User: The target is an ankyrin repeat domain-containing protein from Corynebacterium.

Target sequence: MTFVDTIDWASHDPEAVFFDASRVRDTAERVEALTAMLEFGWAPPTKLLPELADNPELCAQDAPVIEKLIAAGADPNAVNRFGETVWVHLVHSVASDEEQWPVYQALLTAEPDLQISARSLFNPLLNKRHFGLLALLRPYLPAQSISVPVDPATL

Starting minibinder: RRRRYRIEGGHVVLDPDLFREILDEFIERLGAKDPSEIAGIAPDRKDRAFQSILRRKLREEDEELQ

Modelled complex:
Amino acid sequence: MTFVDTIDWASHDPEAVFFDASRVRDTAERVEALTAMLEFGWAPPTKLLPELADNPELCAQDAPVIEKLIAAGADPNAVNRFGETVWVHLVHSVASDEEQWPVYQALLTAEPDLQISARSLFNPLLNKRHFGLLALLRPYLPAQSISVPVDPATL
Amino acid sequence: RRRRYRIEGGHVVLDPDLFREILDEFIERLGAKDPSEIAGIAPDRKDRAFQSILRRKLREEDEELQ
Repeated sequence: MTFVDTIDWASHDPEAVFFDASRVRDTAERVEALTAMLEFGWAPPTKLLPELADNPELCAQDAPVIEKLIAAGADPNAVNRFGETVWVHLVHSVASDEEQWPVYQALLTAEPDLQISARSLFNPLLNKRHFGLLALLRPYLPAQSISVPVDPATL
Repeated sequence: RRRRYRIEGGHVVLDPDLFREILDEFIERLGAKDPSEIAGIAPDRKDRAFQSILRRKLREEDEELQ
């Protein structure tokens, strides 16, 4: 019995089912369920991606389904109720840039709007050692001032 | 000409053009032709390079105001 076996395909609220699936911790079950819902023809919530990225088990295996979610209408620039895009959650992840690289590339199939989350995005990059992500996002840098933590020796 | 950074409680707040200069120099220092090469570089090496460039750029910023 996996998560996909529990789906009510007659549900009157497919978007709630998408949010529930995005929280499934087992990666194979999560990807299987999201894929099945898309293949069934359900449209994902526009704001699914920030919720999916908040899943601590998000990994490279999610990348193909993320591409499909975007193609089906999930907005890679959407913000959650806290004003956070998918990128804010990735920058706070304990997973390395190497582990997350395919997810970054899936998201870059659309042009990111980093202006929405600039303060929340760039400040933690140095603390979380996501320099690969920082370099990857260089062409999309916002026109806003950036707060960077300092090594005490820098001052 | 005004200083392109300020200090706020353990953080430096960088004007966007200064941050871009620092980031471009960082990428060049590491010799990366594309960002995927940076992902594989040892984390301590990346951190030291970034801090070294940051320190120098802030010092240069102060010197240009004299």

Advisor: All structures and effects described here are computed predictions, so real binding may differ.

User: What does S36K do to the binder?

Advisor: It is predicted to boost binding. Lys36, in the binder's second helix, lies against the target's Trp101, as serine did. Its longer, positively charged chain may suit the aromatic ring better. Although binder Gly10 loses its backbone hydrogen bond to target Val150, this design becomes the parent sequence.

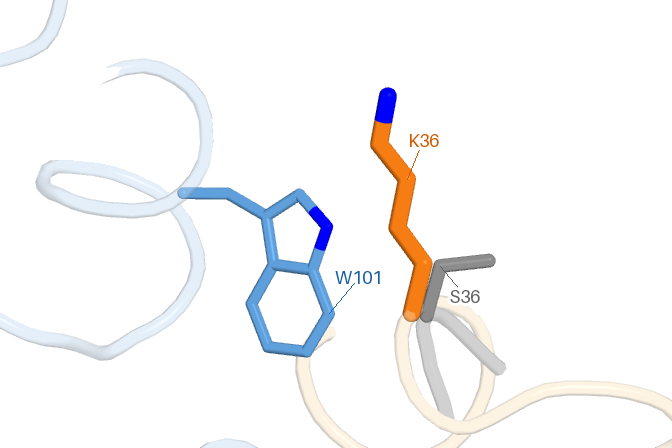
S36K beside target Trp101, with the old side chain gray, the new one orange and target residues blue. In every panel, a dashed line is a polar contact in that particular model; the discussion ignores those that don't recur across predictions.

User: And A39K, in the same helix?

Advisor: Expected affinity drops sharply. Lysine keeps alanine's contacts with target Asp97 and Trp101 and adds Glu98. Those acidic neighbors look inviting, but the space may suit only a small residue. Ala39 stays.

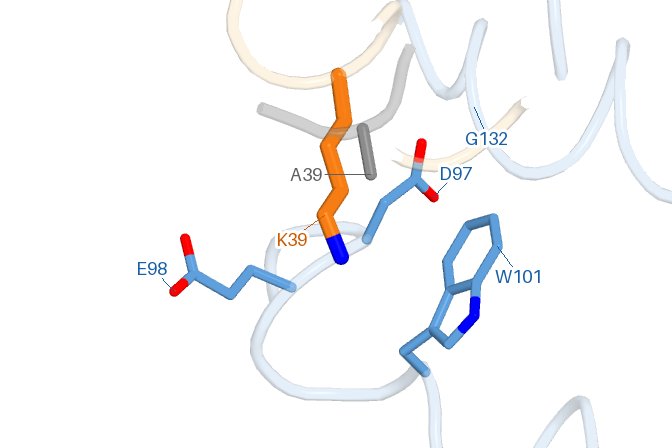
A39K with target Asp97, Glu98, Trp101 and Gly132.

User: What about V13A/L14P/P16G/R20E?

Advisor: Together they are predicted to diminish binding greatly, and none is kept. In the binder's second strand, Pro14 loses leucine's contact with target Val148. In the first helix, Gly16 only grazes target Ala143 and Gln144, where proline rested. Glu20 removes a like-charge pairing with target Arg138, but the group fares badly regardless.

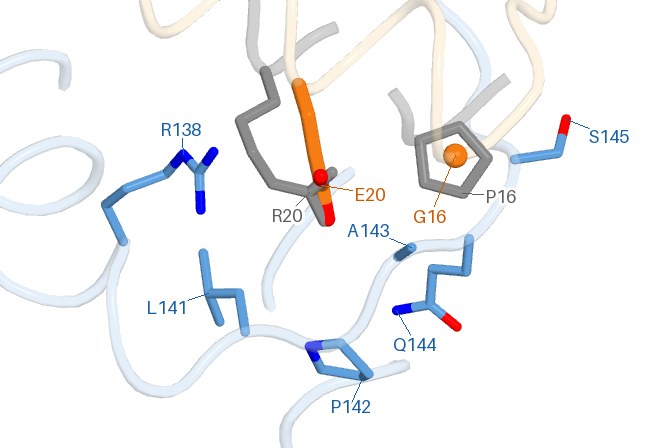
R20E and P16G with target Arg138 and the stretch from Leu141 to Ser145.

User: How does F26M fare?

Advisor: This mutation is expected to reduce affinity. Both side chains reach from the first helix to target Phe131, but flexible methionine probably matches that ring less well than another aromatic does. The parent sequence keeps Phe26.

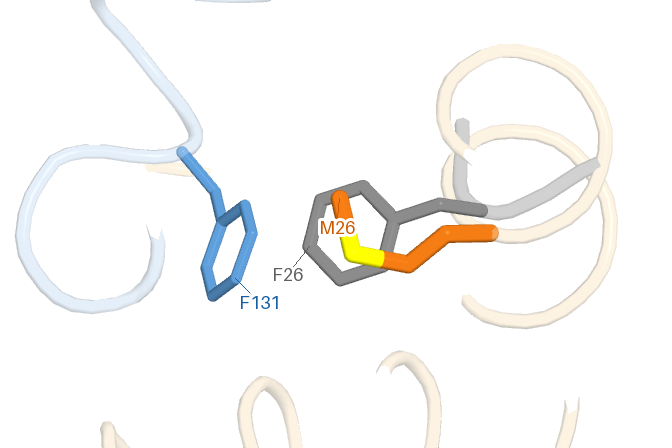
F26M beside target Phe131.

User: What happens with L54M?

Advisor: Predicted binding is essentially unchanged, so Leu54 remains. This third-helix leucine only brushes target Val148, and methionine makes no lasting contact. The binder's Gly10 bond to target Val150 returns without evident benefit.

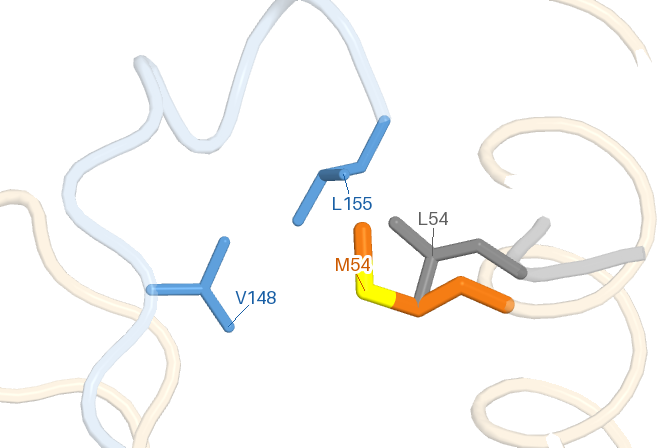
L54M with target Val148 and Leu155.

User: And L58Q, a turn further along?

Advisor: Expected affinity stays about level, and the mutation is not adopted. Leucine skims target Thr154, while glutamine finds no steady partner, suggesting that this position contributes little.

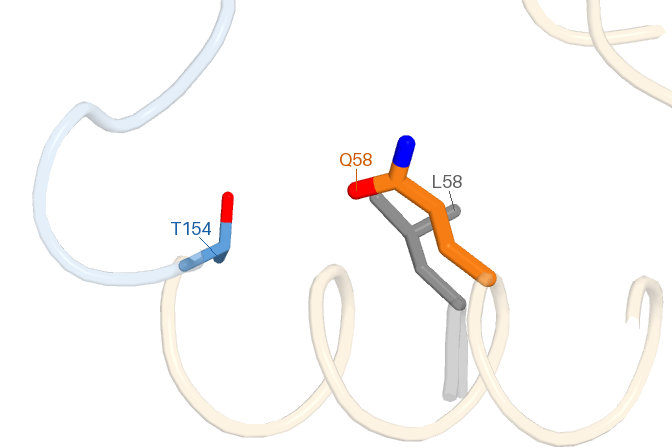
L58Q near target Thr154.

User: What does V12A do?

Advisor: It is expected to enhance affinity and joins the parent sequence. Alanine gives up valine's contact with target Val150 but keeps the backbone hydrogen bond to Val148. Elsewhere, binder Gly10 bonds to Val150 again, Phe19 meets Val148, and Asp47 forms a salt bridge with target Arg129. The smaller side chain may let the binder settle more comfortably.

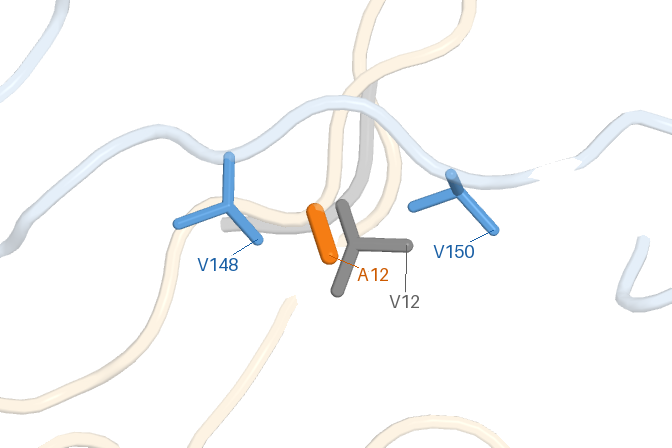
V12A with target Val148 and Val150.

User: How about I38K/K46E/D47L/R55A?

Advisor: The combination is predicted to diminish binding and is set aside. Lys38 loses isoleucine's hold on target Phe131 and Gly132, and Leu47 trades the Arg129 salt bridge for contact with Leu126. Glu46 and Ala55 keep their partners, but binder Phe19 slips off target Leu134, Leu141 and Val148. No single mutation can be blamed.

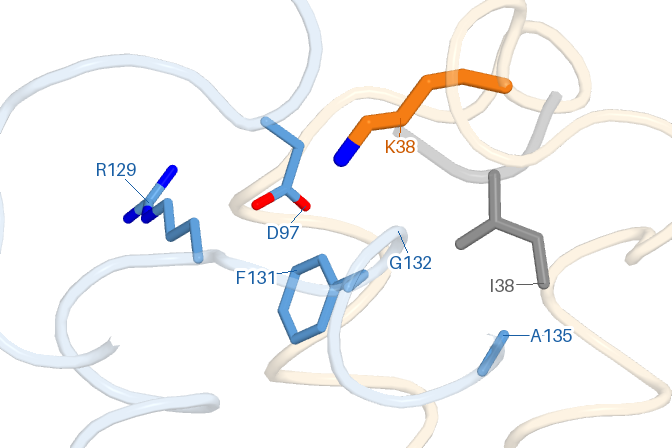
I38K with target Asp97, Arg129, Phe131, Gly132 and Ala135.

User: What comes of I7R/G10D/H11R/P43V?

Advisor: This design is predicted to boost binding and becomes the parent sequence. Arg11 retains histidine's contacts with target Val148 and Pro149 and adds hydrogen bonds to the Asn123 backbone, Asn127 and Ser147, as its long reach allows. Val43 sits against target Arg129 and Phe131, which proline scarcely reached. Asp10 preserves the backbone bond to Val150, while Arg7 loosens contact with Leu155. The new bonds and packing plausibly help, though the credit belongs to the group.

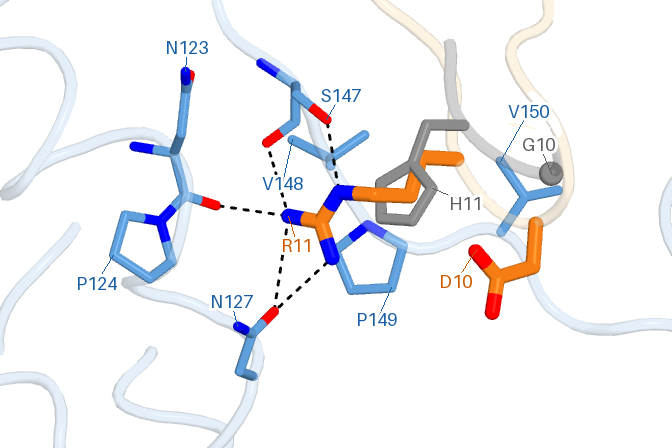
H11R and G10D with target Asn123, Asn127 and Ser147 through Val150.

User: And L14Q/L23A/K36P/F50V?

Advisor: Predicted binding falls steeply, and the design is dropped. The binder cannot be placed reliably, so its new contacts are unknown. In the parent sequence, Leu14, Leu23 and Phe50 cover target residues including Val148, Leu134 and Phe131, while Lys36 meets Trp101. Making these smaller or more polar probably strips away too much packing.

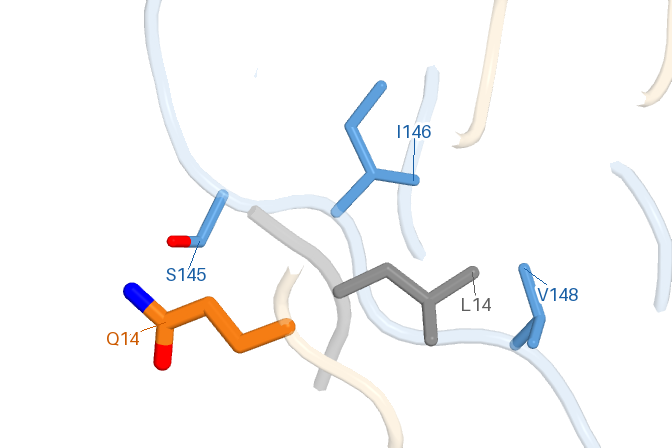
L14Q, laid onto the parent sequence's pose, with target Ser145, Ile146 and Val148.

User: What about R11V/R20Y/F26L/Q51E?

Advisor: These are expected to reduce affinity substantially, so none carries forward. Val11 cannot make arginine's side-chain hydrogen bonds, and Glu51 loses glutamine's bonds to the backbone of target Pro149 and Asp151. Leu26 still meets Phe131, but without a ring. Tyr20 gains contacts with target Phe122, Leu141 and Pro142, while binder Phe19 again leaves its hydrophobic patch.

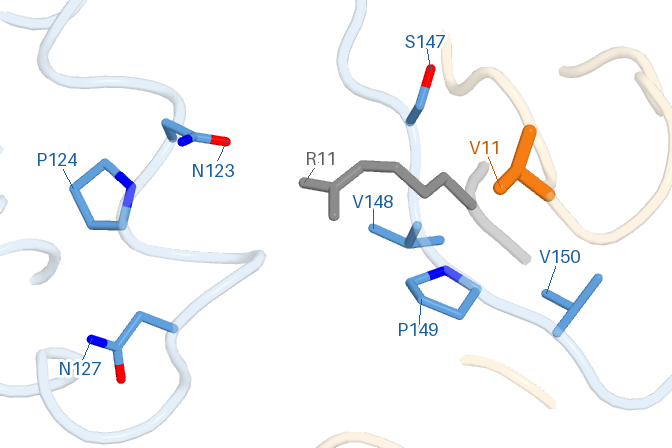
R11V with target Asn123, Asn127 and Ser147 through Val150.

User: What does D47G do alone?

Advisor: Binding is predicted to diminish, and Asp47 stays. Glycine loses the salt bridge to target Arg129 and most contact with Phe131, which binder Val43 also leaves. The missing charge is a likely cause, though glycine may also loosen the third helix.

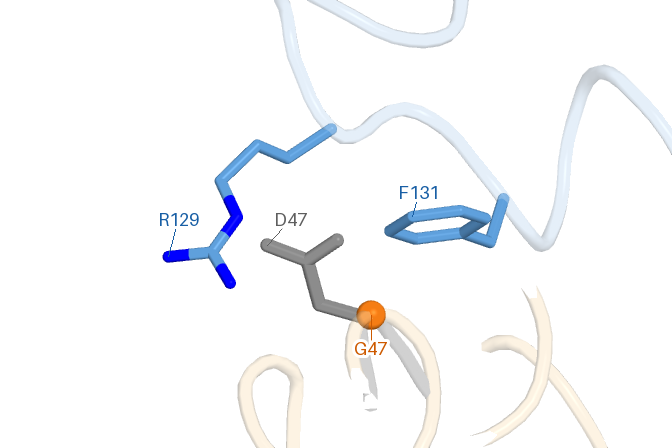
D47G with target Arg129 and Phe131.

User: How does R7E/R20E/D47I/R55K fare?

Advisor: A large reduction in affinity is expected, leaving the parent sequence as it is. Glu20 gains a salt bridge with target Arg138, but Ile47 loses the one with Arg129, along with its Phe131 contact. Glu7 now meets target Val150, and Lys55 shifts from Thr154 to Pro152. The mutations' separate effects remain unresolved.

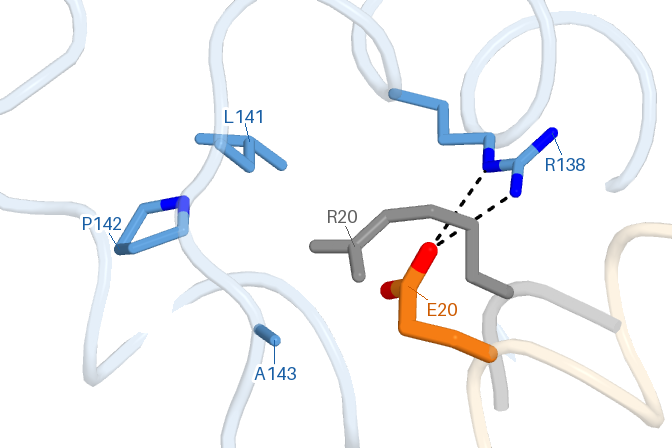
R20E with target Arg138, Leu141, Pro142 and Ala143.

User: And K46R?

Advisor: Despite conserving charge, it is predicted to diminish binding markedly. Arginine touches target Phe131 as lysine did, but binder Val43 loses Phe131, Asp44 loses its Arg129 salt bridge, and Asp47 no longer nestles against Arg129. The bulkier tip may unsettle this cluster. Lys46 is retained.

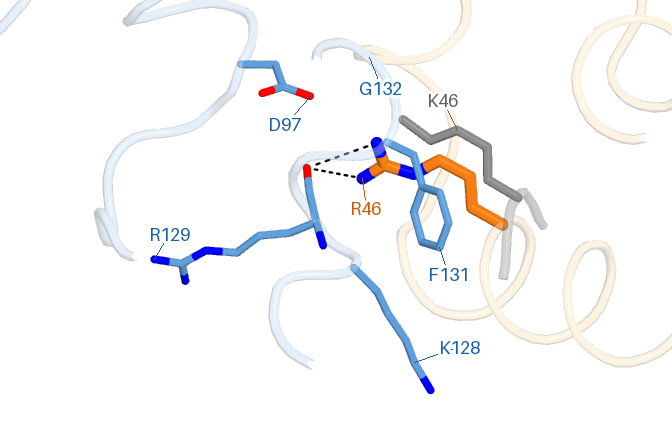
K46R with target Asp97, Lys128, Arg129, Phe131 and Gly132.

User: What happens with Q51N?

Advisor: Little change in affinity is expected, and Gln51 stays. The shorter asparagine loses the hydrogen bonds to the backbone of target Pro149 and Asp151, so those bonds appear dispensable.

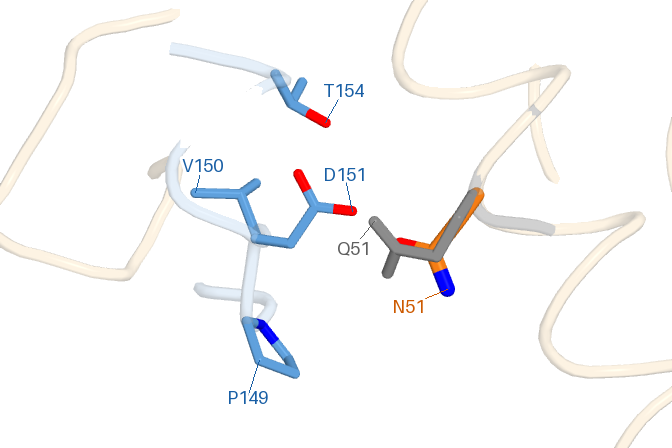
Q51N with target Pro149, Val150, Asp151 and Thr154.

User: What about F50Y?

Advisor: It is expected to reduce affinity and is not kept. Tyrosine still contacts target Leu126 and Phe131 but loses Val148, as does binder Phe19, and Arg11 loses its bond to target Asn127. The added hydroxyl probably fits poorly in this nonpolar site.

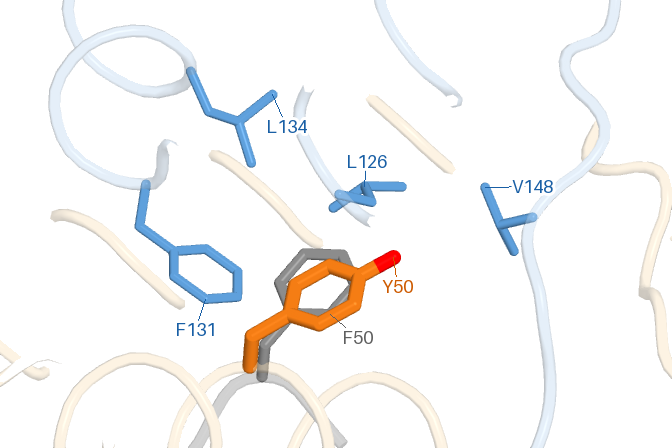
F50Y with target Leu126, Phe131, Leu134 and Val148.

User: Which design is best overall, and what does this target want?

Advisor: The best carries I7R/G10D/H11R/V12A/S36K/P43V and is predicted to bind far better than the starting minibinder.

Final sequence: RRRRYRREGDRAVLDPDLFREILDEFIERLGAKDPKEIAGIAVDRKDRAFQSILRRKLREEDEELQ

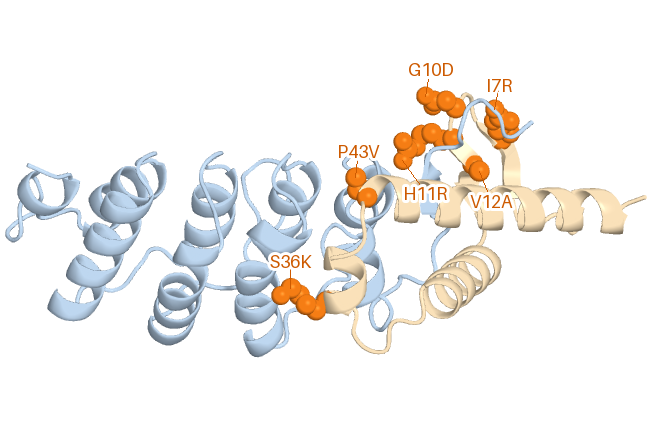
The final complex, with the target pale blue, the binder pale orange and the mutated side chains as orange spheres.

The predictions favor a binder strand whose backbone, at positions 10, 12 and 14, pairs with target Val150, Val148 and Ile146. Small Ala12 suits it, and Arg11, introduced within a group, reaches nearby polar residues.

Binder Leu14, Phe19 and Leu23 cover the hydrophobic surface formed by target Leu134, Leu141 and Val148, while Phe26, Ile38, Val43 and Phe50 surround Phe131. Phenylalanine is preferred at 26 and 50. Target Trp101 is best met by Lys36 and small Ala39. Acidic side chains at binder positions 44 and 47 pair with target Arg129, and Asp24 pairs with Arg138. Positions 51, 54 and 58 tolerate the single substitutions tried.

The predictions argue against lysine at 39, arginine at 46, glycine at 47, methionine at 26 and tyrosine at 50, and against stripping several hydrophobic contacts at once.